The target is an ABM domain-containing protein.

Target sequence: MIMRIFQVVTRPGKEEEFAEFFHTIAIPLLRRTEGIVEVLPGAARPESPREFSVVMVWRDLASLKAFADEDYTRPHVDPAEEDLVESRLIRHYELVEGGIIRR

Starting minibinder: MSKKLNKEEVRIIKELIPALSKLLAILINSEDPEDEEARERKQAIIKTIEKILAKLIRLVYGF

The two are predicted to dock like this:
Amino acid sequence: MIMRIFQVVTRPGKEEEFAEFFHTIAIPLLRRTEGIVEVLPGAARPESPREFSVVMVWRDLASLKAFADEDYTRPHVDPAEEDLVESRLIRHYELVEGGIIRR
Amino acid sequence: MSKKLNKEEVRIIKELIPALSKLLAILINSEDPEDEEARERKQAIIKTIEKILAKLIRLVYGF
Repeated sequence: MIMRIFQVVTRPGKEEEFAEFFHTIAIPLLRRTEGIVEVLPGAARPESPREFSVVMVWRDLASLKAFADEDYTRPHVDPAEEDLVESRLIRHYELVEGGIIRR
Repeated sequence: MSKKLNKEEVRIIKELIPALSKLLAILINSEDPEDEEARERKQAIIKTIEKILAKLIRLVYGF
């Protein structure tokens, strides 16, 4: 299974706008996406108020490519959108078992 | 398929995203039709909206 990590630092003053999208649109959509195994969304904390992340676990590369296209390792953001996000990070890893503790 | 969008197009897409998300929520939460063919059409519409929305959020937010 493939772990995909997405991280964002918003531009100053854009935190609330991104948070609204993050909570009401992105998380519900990702949870319903074909090939998703797990979604661990991280909203901003007080010590890092402009930072958001999502850890995703994908069943296989084919399902990830169906979501993110063949060139899945790059962010495909249109350059006209520079108003909301200061920086982005996308990383992929092979998932190692035994990471989640449920009570 | 690397056509660049202008700022007006990006703004319209950012307005469409919440509208599509709201439509998707309405369809997901609505009662299923009794007819099997109608149920299949509803699921096909839901899947199509999910695919479009996924592409739009990647285009604008970079997921």

Everything said here about binding, structures and outcomes alike, comes from computed predictions rather than measurements.

In the binder, N6 grazes target A80, P18 rests on target I25, and L53 packs against target L29. What does N6S + P18K + L53M do?

Result: The variant is predicted to be harmless but no real gain, so the starting design remains the running best. M53 keeps the L29 contact, as a similarly sized nonpolar residue might, while K18 only brushes I25 and S6 grazes target E81.

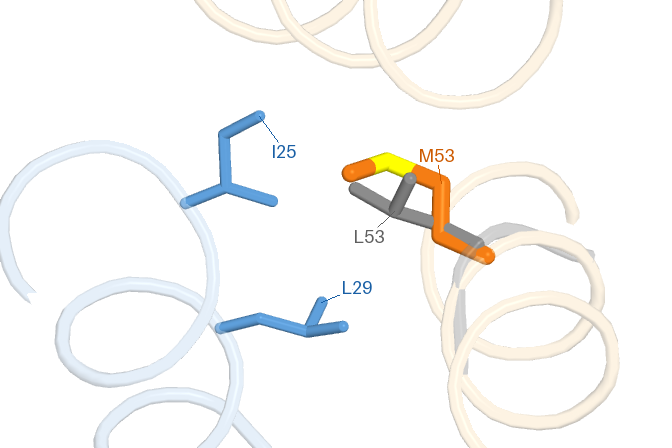
L53M beside target I25 and L29, with the old side chain gray, the new one orange and target residues blue. In every panel, a dashed line is a polar contact in that particular model; the text counts only contacts that most of the models share.

Binder R58, on helix 2, lies against target F67 and A68 and pairs with D69. Binder I28 and E50 both meet target R32, and K3 skims target D78. How does K3N + I28W + E50D + R58T fare?

Result: It is predicted to be harmful, and the binder shifts position. D50 keeps a salt bridge to R32, but W28 finds no steady partner and the short T58 loses D69. Either loss could contribute.

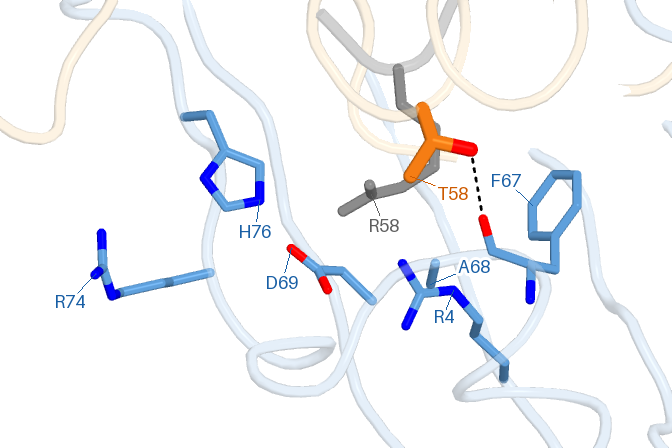
R58T with target R4, F67, A68, D69, R74 and H76.

Binder Y61 sits against target F18, F21 and L84, and binder F63 among target F6, F21, A26, L30 and V54. Binder I28 and L53 touch target R32 and L29, respectively. What follows from I28W + L53F + Y61M + F63Y?

Result: The prediction is very harmful, with no reliable placement of the binder and so no contacts to explain it. Removing the ring at 61 or bringing a hydroxyl into the nonpolar pocket around 63 are possible causes.

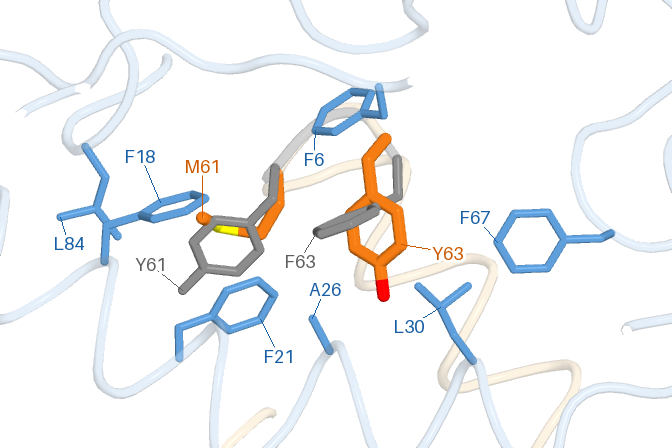
F63Y + Y61M among target F6, F18, F21, A26, L30, F67 and L84.

On binder helix 1, K14 forms a salt bridge with target E81, S21 touches target I25, and A25 has no steady partner. What is the effect of K14R + S21N + A25N?

Result: These mutations are predicted to be helpful, and all enter the running best. R14 bridges to target E17 and D83 and lies against L84, while N21 stays on I25 and N25 remains free. Arginine's broad charged group can span neighboring acids, which is a plausible source of the gain, though it is not tested alone.

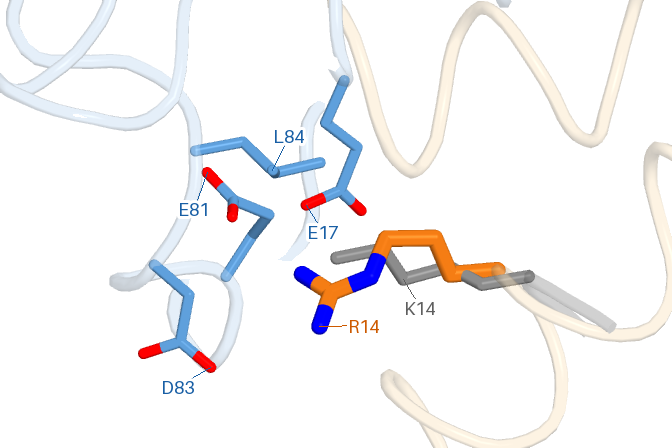
K14R near target E17, E81, D83 and L84.

Binder R14 now pairs with target E17 and D83, A54 touches target F67, G62 lies lightly against target R88 and nearby residues, and F63 fills the pocket at target F6. What comes of R14V + A54M + G62D + F63W?

Result: This set is predicted to be very harmful. M54 adds packing with target L29 and L30, D62 pairs with R88, and W63 stays in the pocket. However, V14 loses the salt bridges, and binder R58 parts from target D69. The added contacts apparently cannot make up for the lost charge pairs.

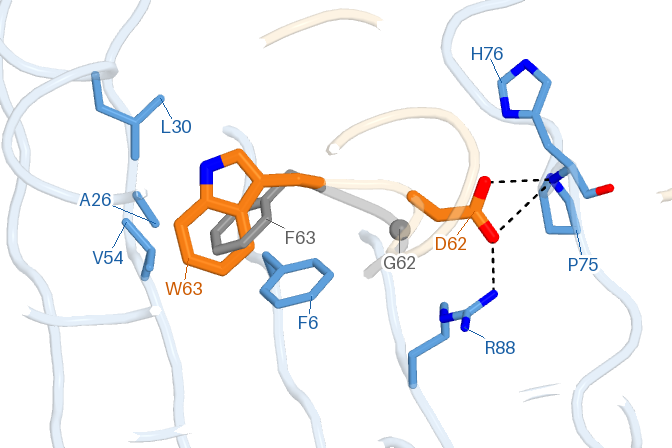
F63W + G62D with target F6, A26, L30, V54, P75, H76 and R88.

Along helix 1, binder R14 engages target E17, D83 and L84, N21 meets target I25, and I28 leans on target R32. How about R14H + N21Y + I28Q?

Result: A strongly harmful effect is predicted. Y21 hydrogen-bonds to the backbone of target T24 and Q28 to R32, but H14 only skims target E82, D83 and L84. Histidine is shorter than arginine and mostly neutral, so it probably serves this acidic patch poorly.

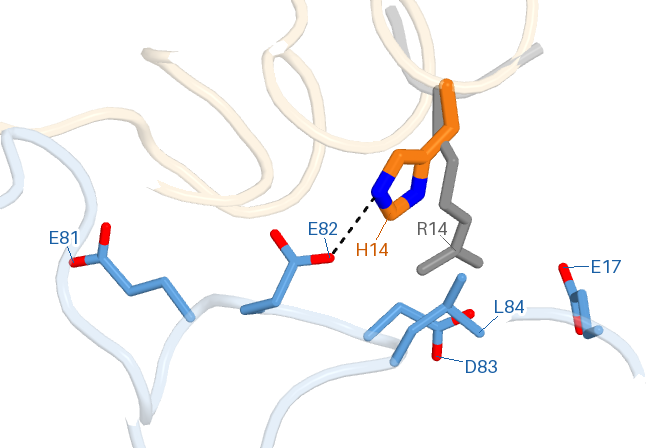
R14H beside target E17, E81, E82, D83 and L84.

On helix 2, binder E50 pairs with target R32, R58 pairs with target D69, and L59 brushes target H76 and V77. What happens with E50V + R58D + L59Y?

Result: The combination is predicted to be very harmful. V50 retains only packing against target L29, D58 hydrogen-bonds to H76, and Y59 stays peripheral. The likely costs are the lost salt bridges and the packing that R58 made around target A68.

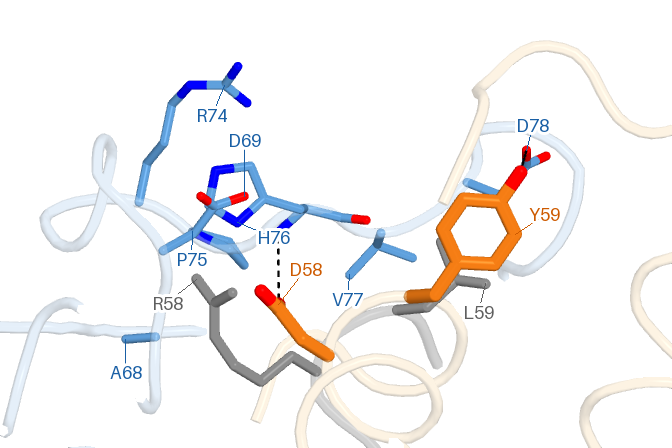
R58D + L59Y with target A68, D69, R74, P75, H76, V77 and D78.

With binder R14 at the target's acidic patch, N21 on target I25 and I28 on target R32, what does R14W + N21I + I28Q bring?

Result: It comes out as very harmful in the prediction, which settles on no dependable binding arrangement. One guess is that bulky, uncharged tryptophan cannot replace arginine between the acids.

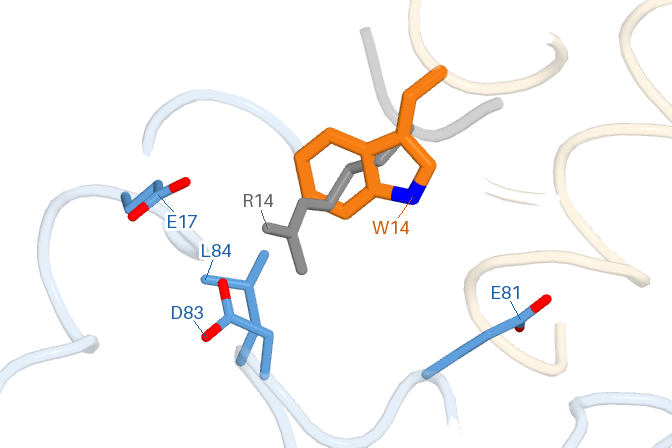
R14W near target E17, E81, D83 and L84.

Binder I17 nestles against target F21 and I25, N21 also touches I25, and E50 meets target L29 and R32. How does the design respond to I17W + N21E + E50F?

Result: The variant is predicted to be severely harmful, and its position is too uncertain to read contacts from. Phenylalanine cannot form a salt bridge with R32, and tryptophan may crowd the helix against the target.

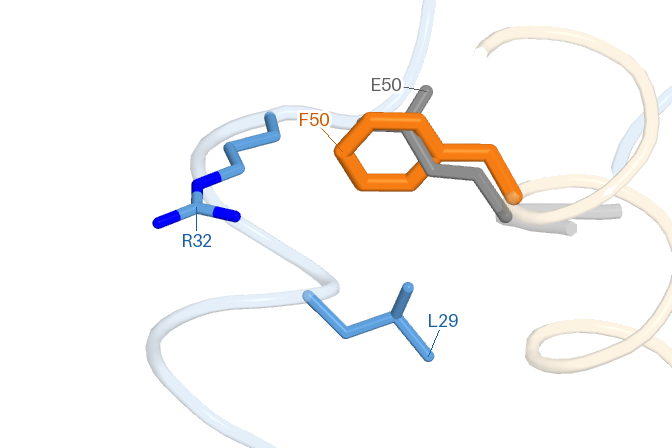
E50F beside target L29 and R32.

Binder E8 and V10 have no steady contacts in the running best. R58 touches target F67, A68 and H76 and pairs with D69, close to the target's positive R4, while F63 occupies the nonpolar pocket. What does E8K + V10Q + R58Q + F63M do?

Result: The predicted effect is helpful, and this variant becomes the running best. Q10 packs against target E81, which binder K7 now also engages, while K8 stays free. Q58 rests on A68, giving up the salt bridge but also the like charge near R4. M63 loses target F21 yet keeps F6, A26, L30, V54 and a backbone hydrogen bond to R4. Reduced repulsion and the new E81 contacts may both matter, but no mutation is isolated.

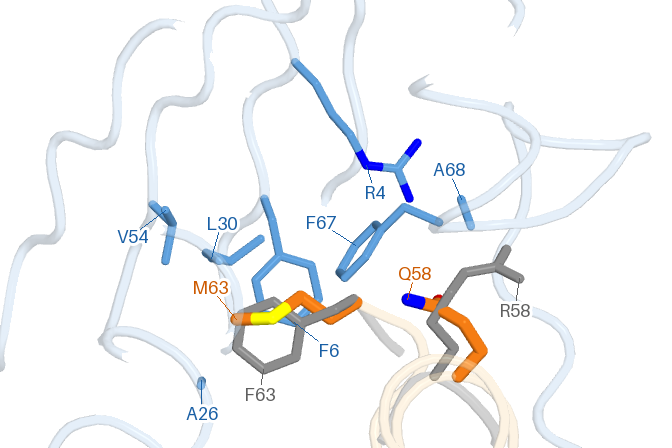
F63M + R58Q among target R4, F6, A26, L30, V54, F67 and A68.

Binder R14 and E50 hold their salt bridges, to target E17 and D83 and to target R32, while binder M1 and K55 both graze target D69. Where does M1L + R14V + E50I + K55Q lead?

Result: This variant is predicted to be harmful. V14 and I50 still touch target L84 and L29, respectively, and Q55 hydrogen-bonds to the target backbone at A66 and F67. The salt bridges are gone, however, which suggests that nonpolar contact alone is not enough at one or both sites.

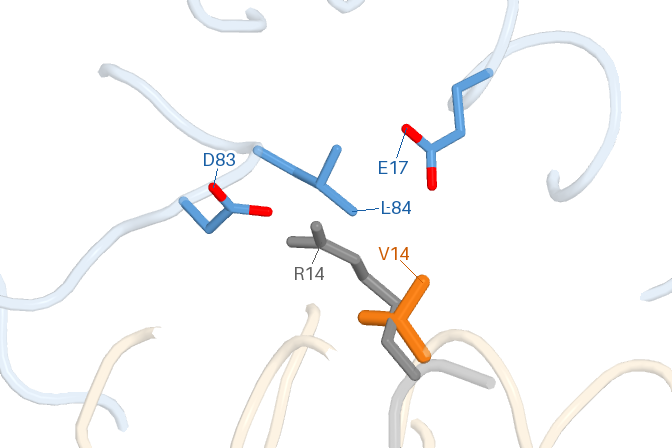
R14V with target E17, D83 and L84.

Near the start of helix 1, binder L5 and N6 brush target E81, and K7 holds it through packing and a backbone hydrogen bond. Binder L24 just reaches target L29. What is the outcome of L5F + N6F + K7Q + L24Y?

Result: Together they are predicted to be very harmful. Y24 packs against L29 and hydrogen-bonds to target R32, but F5, F6 and Q7 make no lasting contact. Binder K4 and Q10 also let go of target D78 and E81, so a loosened N-terminal region may be responsible.

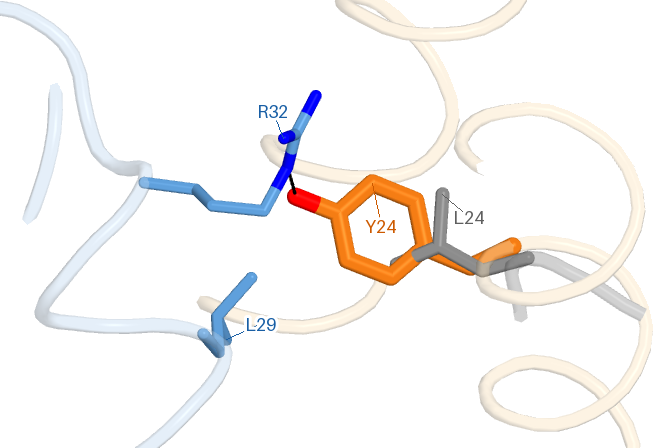
L24Y beside target L29 and R32.

Binder I28, L53 and Q58 rest on target R32, L29 and A68, in that order. How does I28E + L53M + Q58R compare?

Result: The prediction is strongly harmful, even though E28 gains a salt bridge to R32, R58 pairs with target D69, and M53 keeps L29. Elsewhere, binder Q10 leaves target E81 and binder N21 loses a hydrogen bond to the backbone of target T24. The contacts do not readily explain so large a drop.

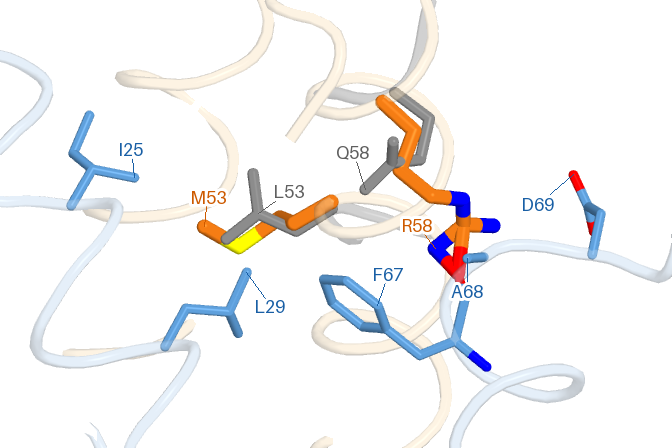
Q58R + L53M with target I25, L29, F67, A68 and D69.

Binder K4 lies on target H76 and D78, K7 on target E81, P18 on target I25, and M63 in the nonpolar pocket. What about K4T + K7H + P18V + M63H?

Result: These mutations are predicted to be very harmful. H63 keeps target F6 and the backbone bond to R4 but loses A26, L30 and V54, as might be expected of a polar ring in an oily site. T4 keeps only D78, H7 moves to target D83 and V18 hardly reaches I25, so the cause may be shared.

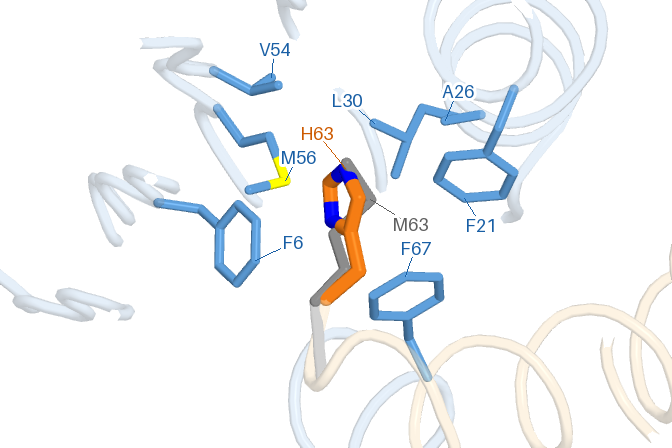
M63H among target F6, F21, A26, L30, V54, M56 and F67.

Binder E15 has no steady partner, N21 engages target T24 and I25, Q58 touches target A68, and M63 sits by target F6 and L30. What does E15Q + N21S + Q58R + M63F yield?

Result: A very harmful change is predicted, although S21, R58 and F63 are all starting residues. F63 regains target F21, and R58 hydrogen-bonds to target A68 and H76. S21 lacks the T24 bond, and binder Q10 again leaves target E81. Those helix 1 contacts may matter more than the ones regained.

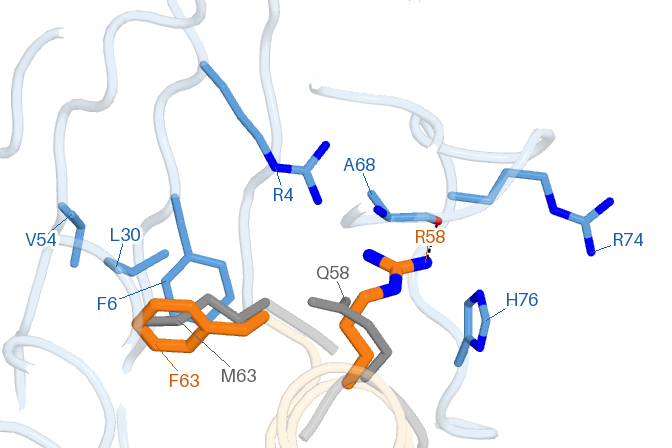
M63F + Q58R with target R4, F6, L30, V54, A68, R74 and H76.

Binder R14 bridges target E17 and D83, L24 skims target L29, K55 skims target A68 and D69, and Q58 rests on A68. How does R14N + L24T + K55Y + Q58H turn out?

Result: It is predicted to be highly harmful. Y55 packs against D69 and H58 reaches target D71, Y72 and H76, but N14 scarcely meets D83. Losing arginine's charge and reach is a likely cause, perhaps along with binder M63 slipping off target L30.

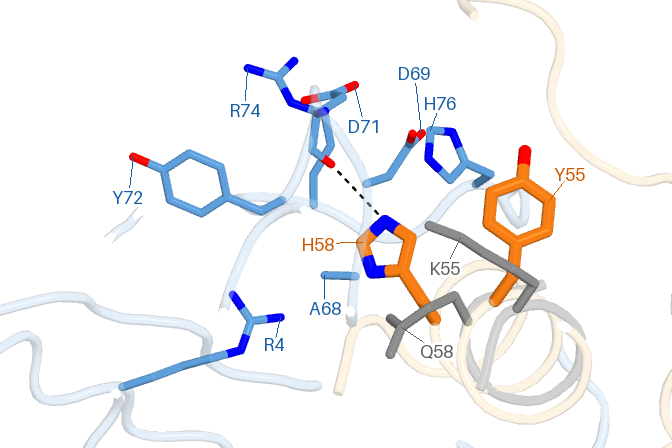
Q58H + K55Y near target R4, A68, D69, D71, Y72, R74 and H76.

The overall best carries E8K + V10Q + K14R + S21N + A25N + R58Q + F63M. It is predicted to bind far better than the starting design, and its interface is modelled with confidence.

Final sequence: MSKKLNKKEQRIIRELIPALNKLLNILINSEDPEDEEARERKQAIIKTIEKILAKLIQLVYGM

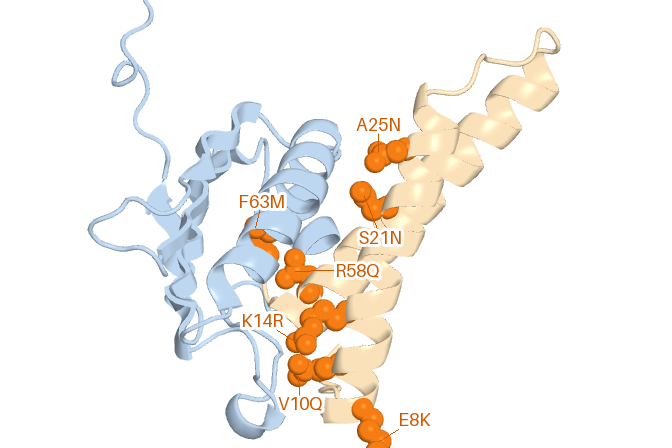
The whole final complex, with the target pale blue, the binder pale orange and side chains that differ from the start as orange spheres.

For this target, the predictions favor a nonpolar core flanked by matched charges. Binder Y61 lies against target F18, F21 and L84, and position 63 suits a nonpolar side chain, methionine in the best design, among target F6, A26, L30 and V54. Binder I17, L53, A54 and I57 extend that surface over target I25, L29, F67 and F21.

Around the core, the predictions favor arginine at binder position 14 for target E17 and D83, and glutamate at 50 for target R32. The best design also has K7 and Q10 on target E81, N21 at target T24 and I25, and neutral Q58 on target A68.

The changes to avoid are removing the charge at 14 or 50, putting a polar ring at 63, and detaching the binder's N-terminal region. Because the mutations come in groups, these preferences are inferences, and an added salt bridge or extra packing does not by itself ensure better predicted binding.